The target was a pentatricopeptide repeat-containing protein from Quercus.

Target sequence: MKVDGIKPDIVCYTTAFKGAIVEGDFGKADGTFDELLVLGLVPNVFTYNVYIYGLCKQNSMEAGIKVIGSMEELGCKPNMITYNTLLDAFSKAGELSRTRKLVRDMGNKSVEFNFRTYRIMLKGLFGEGETMVACVLSEKMLDKFYCPQCETFDEVMFGLGQKGLVCNAMELMQKIIGKNVTLGLWPGKPCSLALDLNLAFQILF

Starting nanobody, numbered sequentially along its chain: EVQLVESGGGLVQAGESLRLSCAASGSILEIDYMGWYRQPPGKQREGVAAIYSNGRIKYAESVKGRFAISKANAKNTVYLQMNSLRPEDTAVYYCKVIEGIDPYWGQGTQVTVSS

Modelled complex:
């Protein structure tokens, strides 16, 4: 995309690149990125994050990891958005082992974890029988963040109920209520069993 | 990667005491949970005591008042002081540590209590 009499810059090319990826036109995206490099423009962290997003949409998460390595070699430091994009893709794909490796890499490089990072980590634990790990992580999230709405804790409460861990479910629910966190439990179905097990406790507090 | 080494197990008589320790080493970022589990002969592994990142301590009902869990943060070490031991406390005791979404288990240490 060029405008007559104006020399396109990195922002213009990154915008066109993002547009092509959003449209699913990966051939156009590749061409736009190649043209950006041919013109001697230097991709910034935002440009690379869009690239990694496009790779994740194509289920090419291993290529996304290689882009992190390339970013570092070129002096462009991956940030929280860089990691969260890949973490979300691996978590949705059920790749807990790779999610763990990427979380550890993120921590080793002192990239700050936000609430979304913790949510992705928590969702990645579902289906692996890691209910106690999810419970410990949930308590940490409730201590660290203000969480006015968090449907993610519904799934943890449901998992605790399914495993018969009633005492753990009651303790977590009490902490959720004490923090004034709004759950999806009242309209949602996934946590109805945990709600039933804690009905009297929930009413009292 | 985190590695756990338990120590302090052994053979004792009923009514005696033992102190278990578990030292975490390797590439450690932030430990969120440290705890002890045990596996009695022919039974499933069960929780014994735990310390959470906020300092909260939890005990199994069967050991309350007899066992005490503590930790030394500077050494990344958790301890289990076991007093008034009974033959039913005989088990392999395991250390568990959670860092982020990574659970780690020790190899276990045998505790045998004779009457």
């Amino acid at each position: 995309m060029k405008v007559d009499g104006i020399k396109p810059d990195i922002v213009c090319y990154t915008t066109a690149f993002k547009g092509a990826i959003v449209e699913g036109d990966f051939g156009k995206a590749d061409g736009t990125f190649d043209e950006l490099l041919v013109l001697g423009l230097v991709p910034n962290v935002f440009t690379y994050n869009v690239y990694i997003y496009g790779l994740c949409k194509q289920n090419s998460m291993e290529a996304g990891i290689k882009v992190i390595g390339s970013m570092e070699e070129l002096g462009c430091k991956p940030n929280m958005i860089t990691y969260n994009t890949l973490l979300d893709a691996f978590s949705k794909a059920g790749e807990l082992s790779r999610t763990r490796k990427l979380v550890r890499d993120m921590g080793n490089k002192s990239v700050e974890f936000n609430f979304r990072t913790y949510r992705i980590m928590l969702k990645g634990l579902f289906g692996e029988g890691e209910t106690m790990v999810a419970c410990v992580l949930s308590e940490k999230m409730l201590d660290k963040f203000y969480c006015p709405q968090c449907e993610t804790f519904d799934e943890v409460m449901f998992g605790l109920g399914q495993k018969g861990l009633v005492c753990n479910a009651m303790e977590l629910m009490q902490k959720i209520i004490g923090k004034n966190v709004t759950l999806g439990l009242w309209p949602g179905k996934p946590c109805s069993l945990a709600l039933d097990l804690n009905l009297a406790f929930q009413i009292l507090f | 990667e985190v590695q756990l080494v338990e120590s302090g197990g052994g053979l004792v008589q009923a009514g005696e005491s033992l102190r278990l320790s578990c030292a975490a080493s390797g590439s450690i970022l932030e430990i969120d949970y440290m705890g002890w589990y045990r596996q009695p002969p022919g039974k499933q592994r069960e929780g014994v005591a735990a310390i959470y990142s906020n300092g909260r301590i939890k005990y199994a009902e069967s050991v309350k008042g007899r066992f005490a869990i503590s930790k030394a943060n500077a050494k990344n070490t958790v301890y289990l002081q076991m007093n008034s031991l009974r033959p039913e406390d005989t088990a392999v005791y395991y250390c568990k540590v959670i860092e982020g979404i990574d659970p780690y288990w020790g190899q276990g240490t045998q505790v045998t209590v004779s009457s």

All structures and changes in binding described here were predicted, not measured.

With Asp32 to Thr in CDR1 and Glu99 to Trp in CDR3, the complex was predicted to be far more loosely bound. The original side chains had formed salt bridges with target Lys140 and Arg104, respectively. Neither neutral replacement could supply that pairing, but no reliable pose emerged to separate their effects. The starting sequence remained the working design.

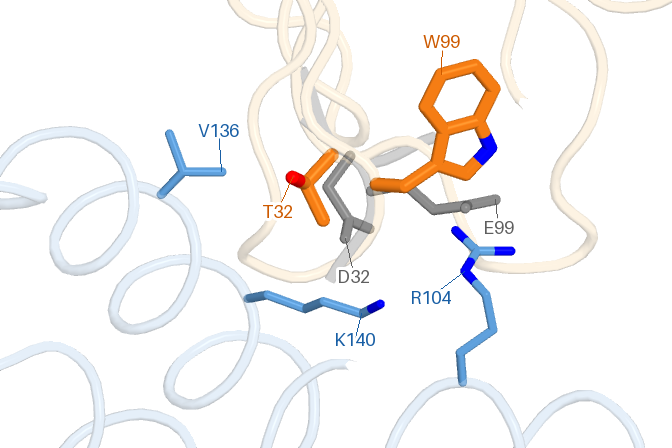
Asp32 to Thr and Glu99 to Trp, laid onto the earlier pose near target Arg104, Val136 and Lys140, with old side chains gray, new ones orange and target residues blue. Throughout, dashed lines are the polar contacts of just the one model drawn; some don't hold up in repeat predictions, and the text doesn't count them.

The design combining Asp32 to Tyr with Tyr52 to Ser and Arg56 to Lys, both in CDR2, was predicted to bind much less tightly than the working design. Asp32 had paired with target Lys140, Tyr52 had grazed Val136 and Glu139, and Arg56 had bridged to Glu139 and Glu171. Lysine preserved the positive charge at 56, but the placement of the binder was too uncertain to show whether those bridges survived.

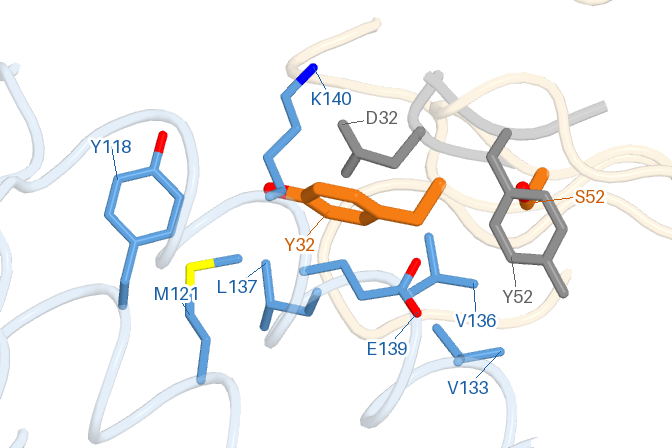
Asp32 to Tyr and Tyr52 to Ser, with target residues including Val136, Glu139 and Lys140.

With Tyr52 to Phe and the CDR3 swap Tyr104 to Ile in place, the binder underperformed the working design in the prediction. Phe52 sat more closely against target Val136 and Glu139 than tyrosine had. Ile104, however, had no hydroxyl and lost the tyrosine's hydrogen bond to target Arg104, which may have outweighed the closer fit.

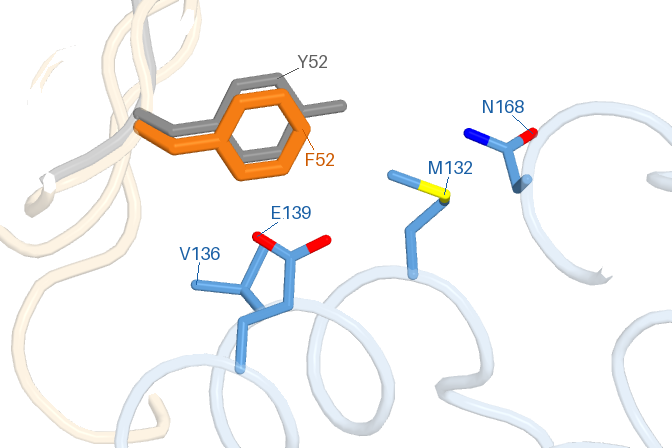
Tyr52 to Phe, with target Met132, Val136, Glu139 and Asn168.

Carrying Glu30 to Gln, Tyr52 to Asn and Pro103 to Phe, the binder appeared in the model to fall short of the working design. Phe103 in CDR3 kept proline's contact with target Val133 and added Glu130. However, Gln30 in CDR1 only brushed target Lys140, where glutamate had made a salt bridge, and Asn52 hardly reached Glu139. Binder Arg56 also lost its bridge to target Glu139, so weaker charge pairing was a plausible cause.

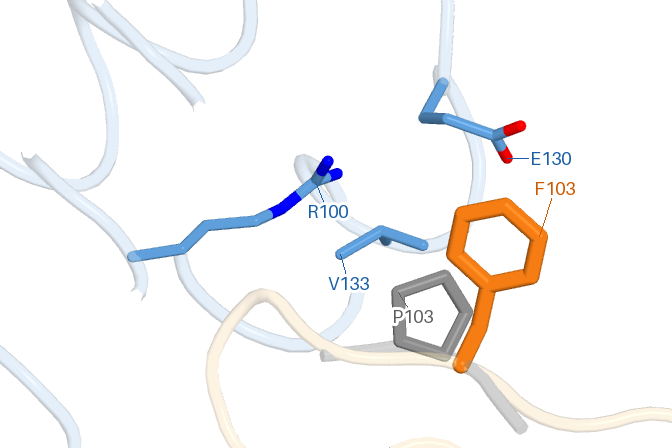
Pro103 to Phe, with target Arg100, Glu130 and Val133.

When Tyr33 to Ile and Asn54 to Arg were set against the working design, predicted binding favored the working design by a wide margin. Tyr33 in CDR1 had rested on target Val136, while Asn54 in CDR2 had lightly touched Asp143 and Lys175. An arginine there could meet either attraction or repulsion, and without a dependable pose the cause stayed unresolved.

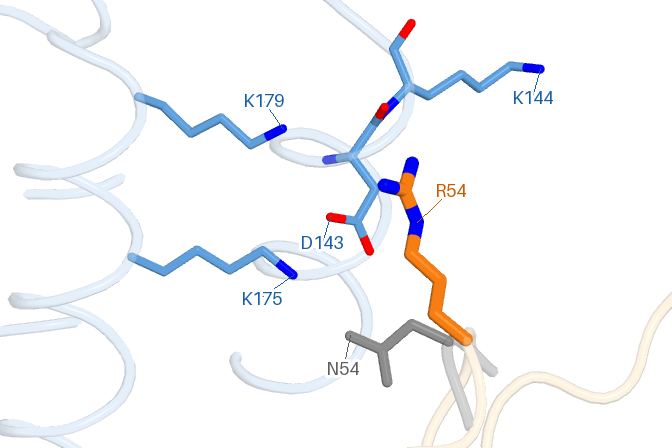
Asn54 to Arg, laid onto the earlier pose near target Asp143, Lys144, Lys175 and Lys179.

With Leu29 to Met in CDR1 and Arg56 to Leu, the modelled complex seemed more loosely bound. Methionine lay against target Gly107 as leucine had. Leu56 made no lasting contact, giving up the salt bridges to target Glu139 and Glu171, and binder Ser27 lost its backbone hydrogen bond to target Arg104. This suggested that the acidic pair was better served by a positive side chain.

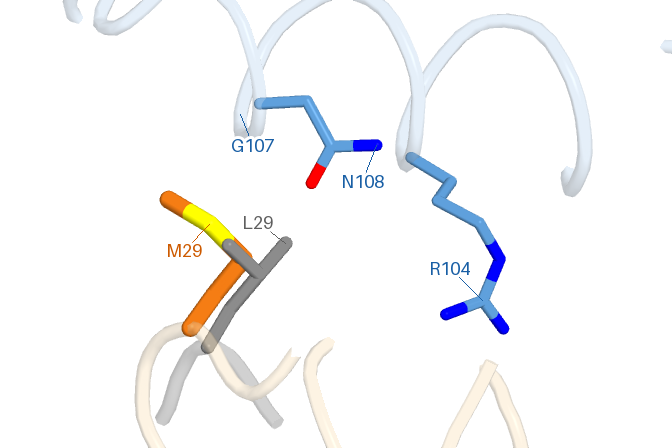
Leu29 to Met, with target Arg104, Gly107 and Asn108.

The design with Ile101 to Trp alone was predicted to bind far less tightly than the working design. This CDR3 isoleucine had nestled against target Thr99, Arg100, Met121 and Leu125, with a backbone hydrogen bond to Arg100. The large indole may have fitted that mostly nonpolar site poorly, although no trustworthy pose was available to confirm it.

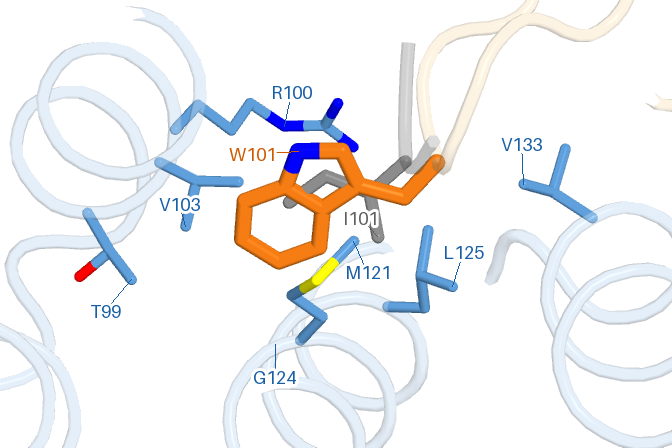
Ile101 to Trp, with target residues including Thr99, Arg100, Met121 and Leu125.

With Tyr33 to His and Asp102 to Glu in place, the binder was computed to underperform the working design. Asp102 in CDR3 had bridged target Arg100 and Arg104, whereas the longer glutamate paired only with Arg100. The pose shifted, and position 33 moved from target Val136 to Val133. New contacts with target Asn108, Phe113 and Met132 apparently did not offset the losses, which included binder Ser27's bond to Arg104.

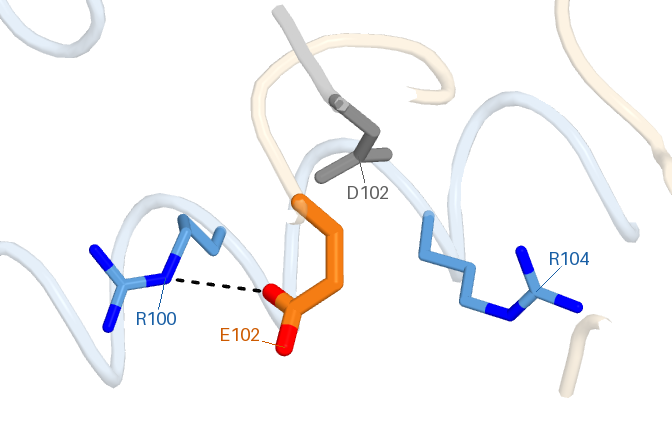
Asp102 to Glu, with target Arg100 and Arg104.

Given Leu29 to Asn, Tyr52 to Asp and Pro103 to Ile, the binder appeared in the prediction to fall far behind the working design. Leu29 had lain against target Gly107 and Pro103 against Val133, while Tyr52 had skimmed Val136 and Glu139. The swaps made position 29 polar, put an acid near target Glu139 and removed proline's backbone constraint. Any could have mattered, as the model did not settle on a pose.

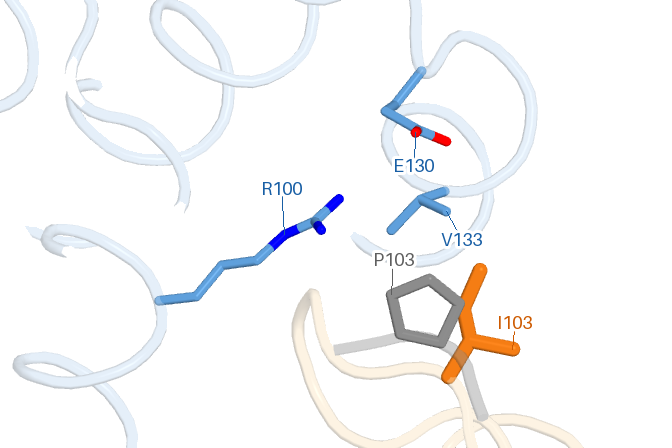
Pro103 to Ile, with target Arg100, Glu130 and Val133.

Between Glu99 to Asp and the working design, the predicted advantage went to the variant. Aspartate kept the salt bridge with target Arg104 and added a backbone hydrogen bond to it, while binder Ile101 gained contact with target Leu137. The shorter acid probably let CDR3 sit closer without sacrificing charge. This became the working design.

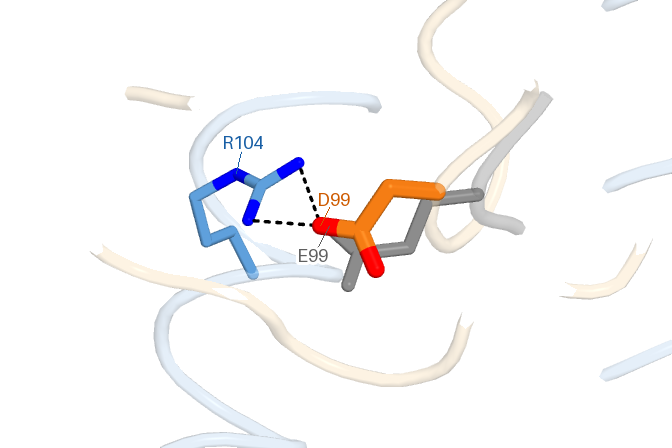
Glu99 to Asp, with target Arg104.

With Ile101 to Val, the complex was predicted to be much more loosely bound. Valine kept the backbone bond to target Arg100 and the contacts with Met121 and Leu125, but no longer packed against Arg100 or Leu137. Binder Asp102 also lost its close fit against target Arg100. Being one carbon smaller, valine probably left the site underfilled.

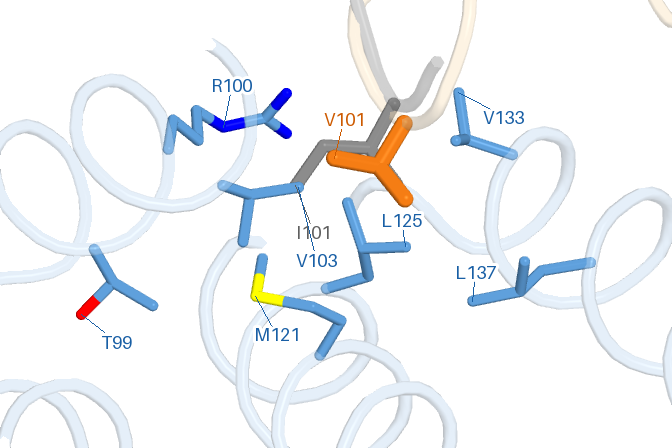
Ile101 to Val, with target residues including Arg100, Met121, Leu125 and Leu137.

The design with Asp32 to Gly and Gly100 to Leu was predicted to bind more tightly than the working design. Gly100 in CDR3 had made no stable contact, whereas leucine reached target Val103, Phe113 and Met121. The pose shifted, bringing binder Tyr33 onto target Val133 and Tyr52 onto Met132 and Val133. Gly32 gave up the salt bridge to target Lys140, and binder Asn54 lost a hydrogen bond to Asp143. The added nonpolar burial may have outweighed these losses, though neither swap was tested alone. Both were carried forward.

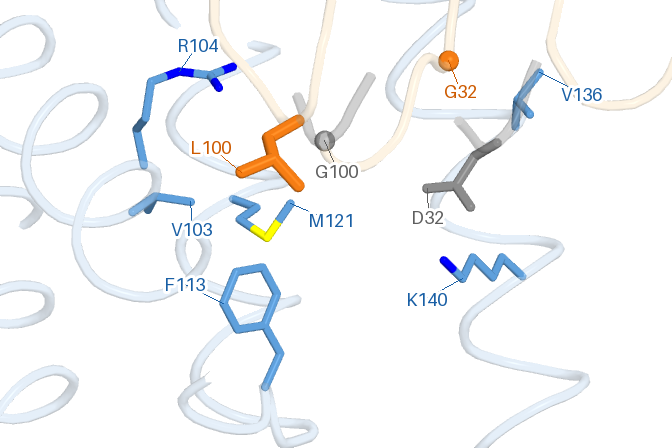
Gly100 to Leu and Asp32 to Gly, with target residues including Val103, Phe113, Met121 and Lys140.

With Glu30 to Asp, Tyr33 to Leu and Asp102 to Glu in place, the binder was computed to underperform the working design by a large margin. Asp30 touched target Lys140 without forming the salt bridge, and Glu102 paired with only one arginine, this time Arg104. In a shifted pose, position 33 moved from target Val133 to Val136, and binder Tyr52 left Met132, Val133 and Val136. Despite new hydrogen bonds elsewhere, the result suggested that side-chain length mattered as well as charge.

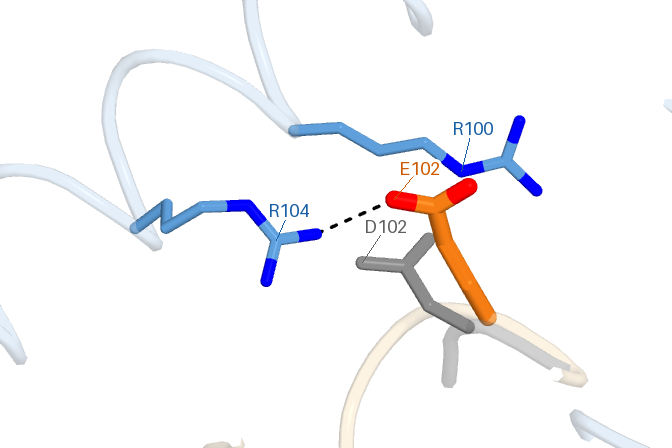
Asp102 to Glu, with the old binder laid onto the new pose near target Arg100 and Arg104.

Bearing Tyr52 to Trp, Ser53 to Met and Ile101 to Trp, the binder appeared in the model to trail the working design badly. Trp52 kept the same neighbors, Met53 in CDR2 settled against target Val136, and Trp101 added Thr99 and a backbone bond to Arg100. Binder Asp102 and Tyr104 lost packing against target Arg100 and Arg104, respectively. Crowding was possible, but the contacts did not explain so large a drop.

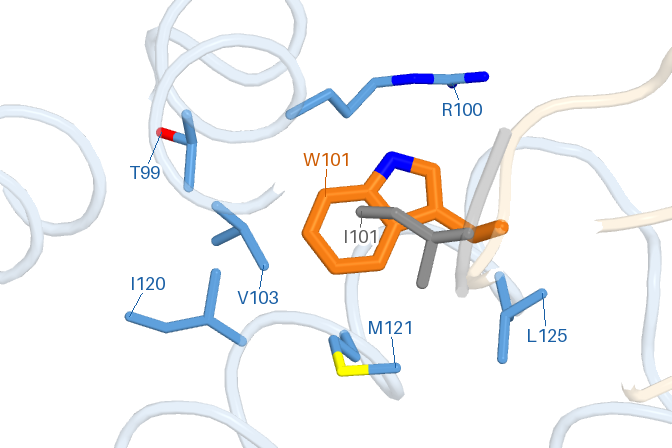
Ile101 to Trp, with target residues including Thr99, Arg100, Val103, Met121 and Leu125.

Comparing Ser27 to Gln, Lys58 to Met and Ile101 to Phe with the working design, predicted binding favored the variant. Gln27 in CDR1 kept the backbone bond to target Arg104 and added a hydrogen bond to Asn108. Met58 in CDR2 lay against target Met132, which lysine had only grazed. Phe101 retained isoleucine's partners, added target Leu96, Thr99 and Gly124, and made a backbone bond to Arg100. Its ring seemed to fill the site without tryptophan's bulk, but the gain could not be assigned to one swap. All three entered the working design.

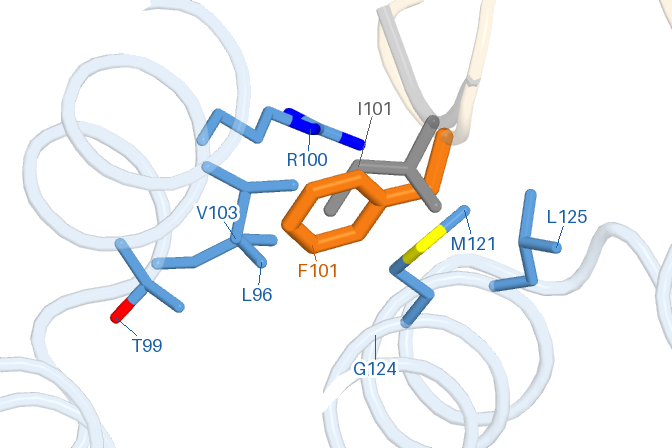
Ile101 to Phe, with target Leu96, Thr99, Arg100, Val103, Met121, Gly124 and Leu125.

With Tyr52 to Trp alone, the modelled complex seemed far more loosely bound. Tryptophan touched target Met132, Val133 and Val136 just as tyrosine had, while binder Met58 lost its contact with Met132. The larger ring may have disturbed its neighbor, although that loss hardly accounted for the size of the effect. Tyr52 was retained.

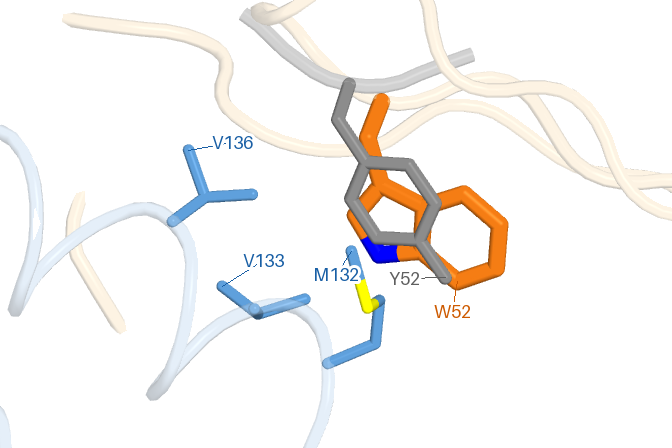
Tyr52 to Trp, with target Met132, Val133 and Val136.

The best design carried Ser27 to Gln, Asp32 to Gly, Lys58 to Met, Glu99 to Asp, Gly100 to Leu and Ile101 to Phe. It was predicted to bind far better than the starting nanobody, with a confidently modelled interface.

Final sequence: EVQLVESGGGLVQAGESLRLSCAASGQILEIGYMGWYRQPPGKQREGVAAIYSNGRIMYAESVKGRFAISKANAKNTVYLQMNSLRPEDTAVYYCKVIDLFDPYWGQGTQVTVSS

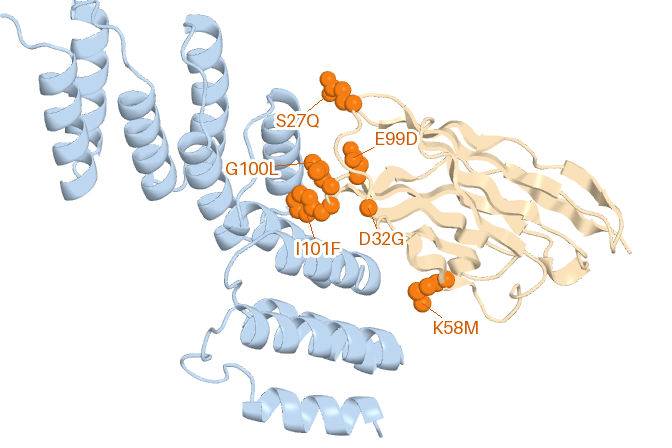
The whole final complex, with the target pale blue, the binder pale orange and side chains that differ from the start as orange spheres.

Overall, the predictions favored a CDR3 that set nonpolar side chains between short acids. Binder Leu100 and Phe101 covered the target surface around Phe113, Met121 and Leu125, while Asp99 engaged Arg104 and Asp102 bridged both Arg100 and Arg104. Binder Tyr104 and Gln27 added hydrogen bonds to target Arg104 and Asn108, respectively. The target's patch at Met132, Val133 and Val136 suited aromatic or nonpolar residues, supplied by binder Tyr33, Tyr52 and Met58. Charge pairing was also favored between binder Glu30 and target Lys140, and between binder Arg56 and target Glu139 and Glu171, whereas an acid at binder position 32 was dispensable alongside Leu100.

The predictions argued most directly against valine or tryptophan at binder position 101 and tryptophan at 52. On the weaker evidence of combined swaps, they also disfavored lengthening Asp102, shortening or neutralizing Glu30, removing the charge of Arg56, and replacing Tyr33 or Tyr104.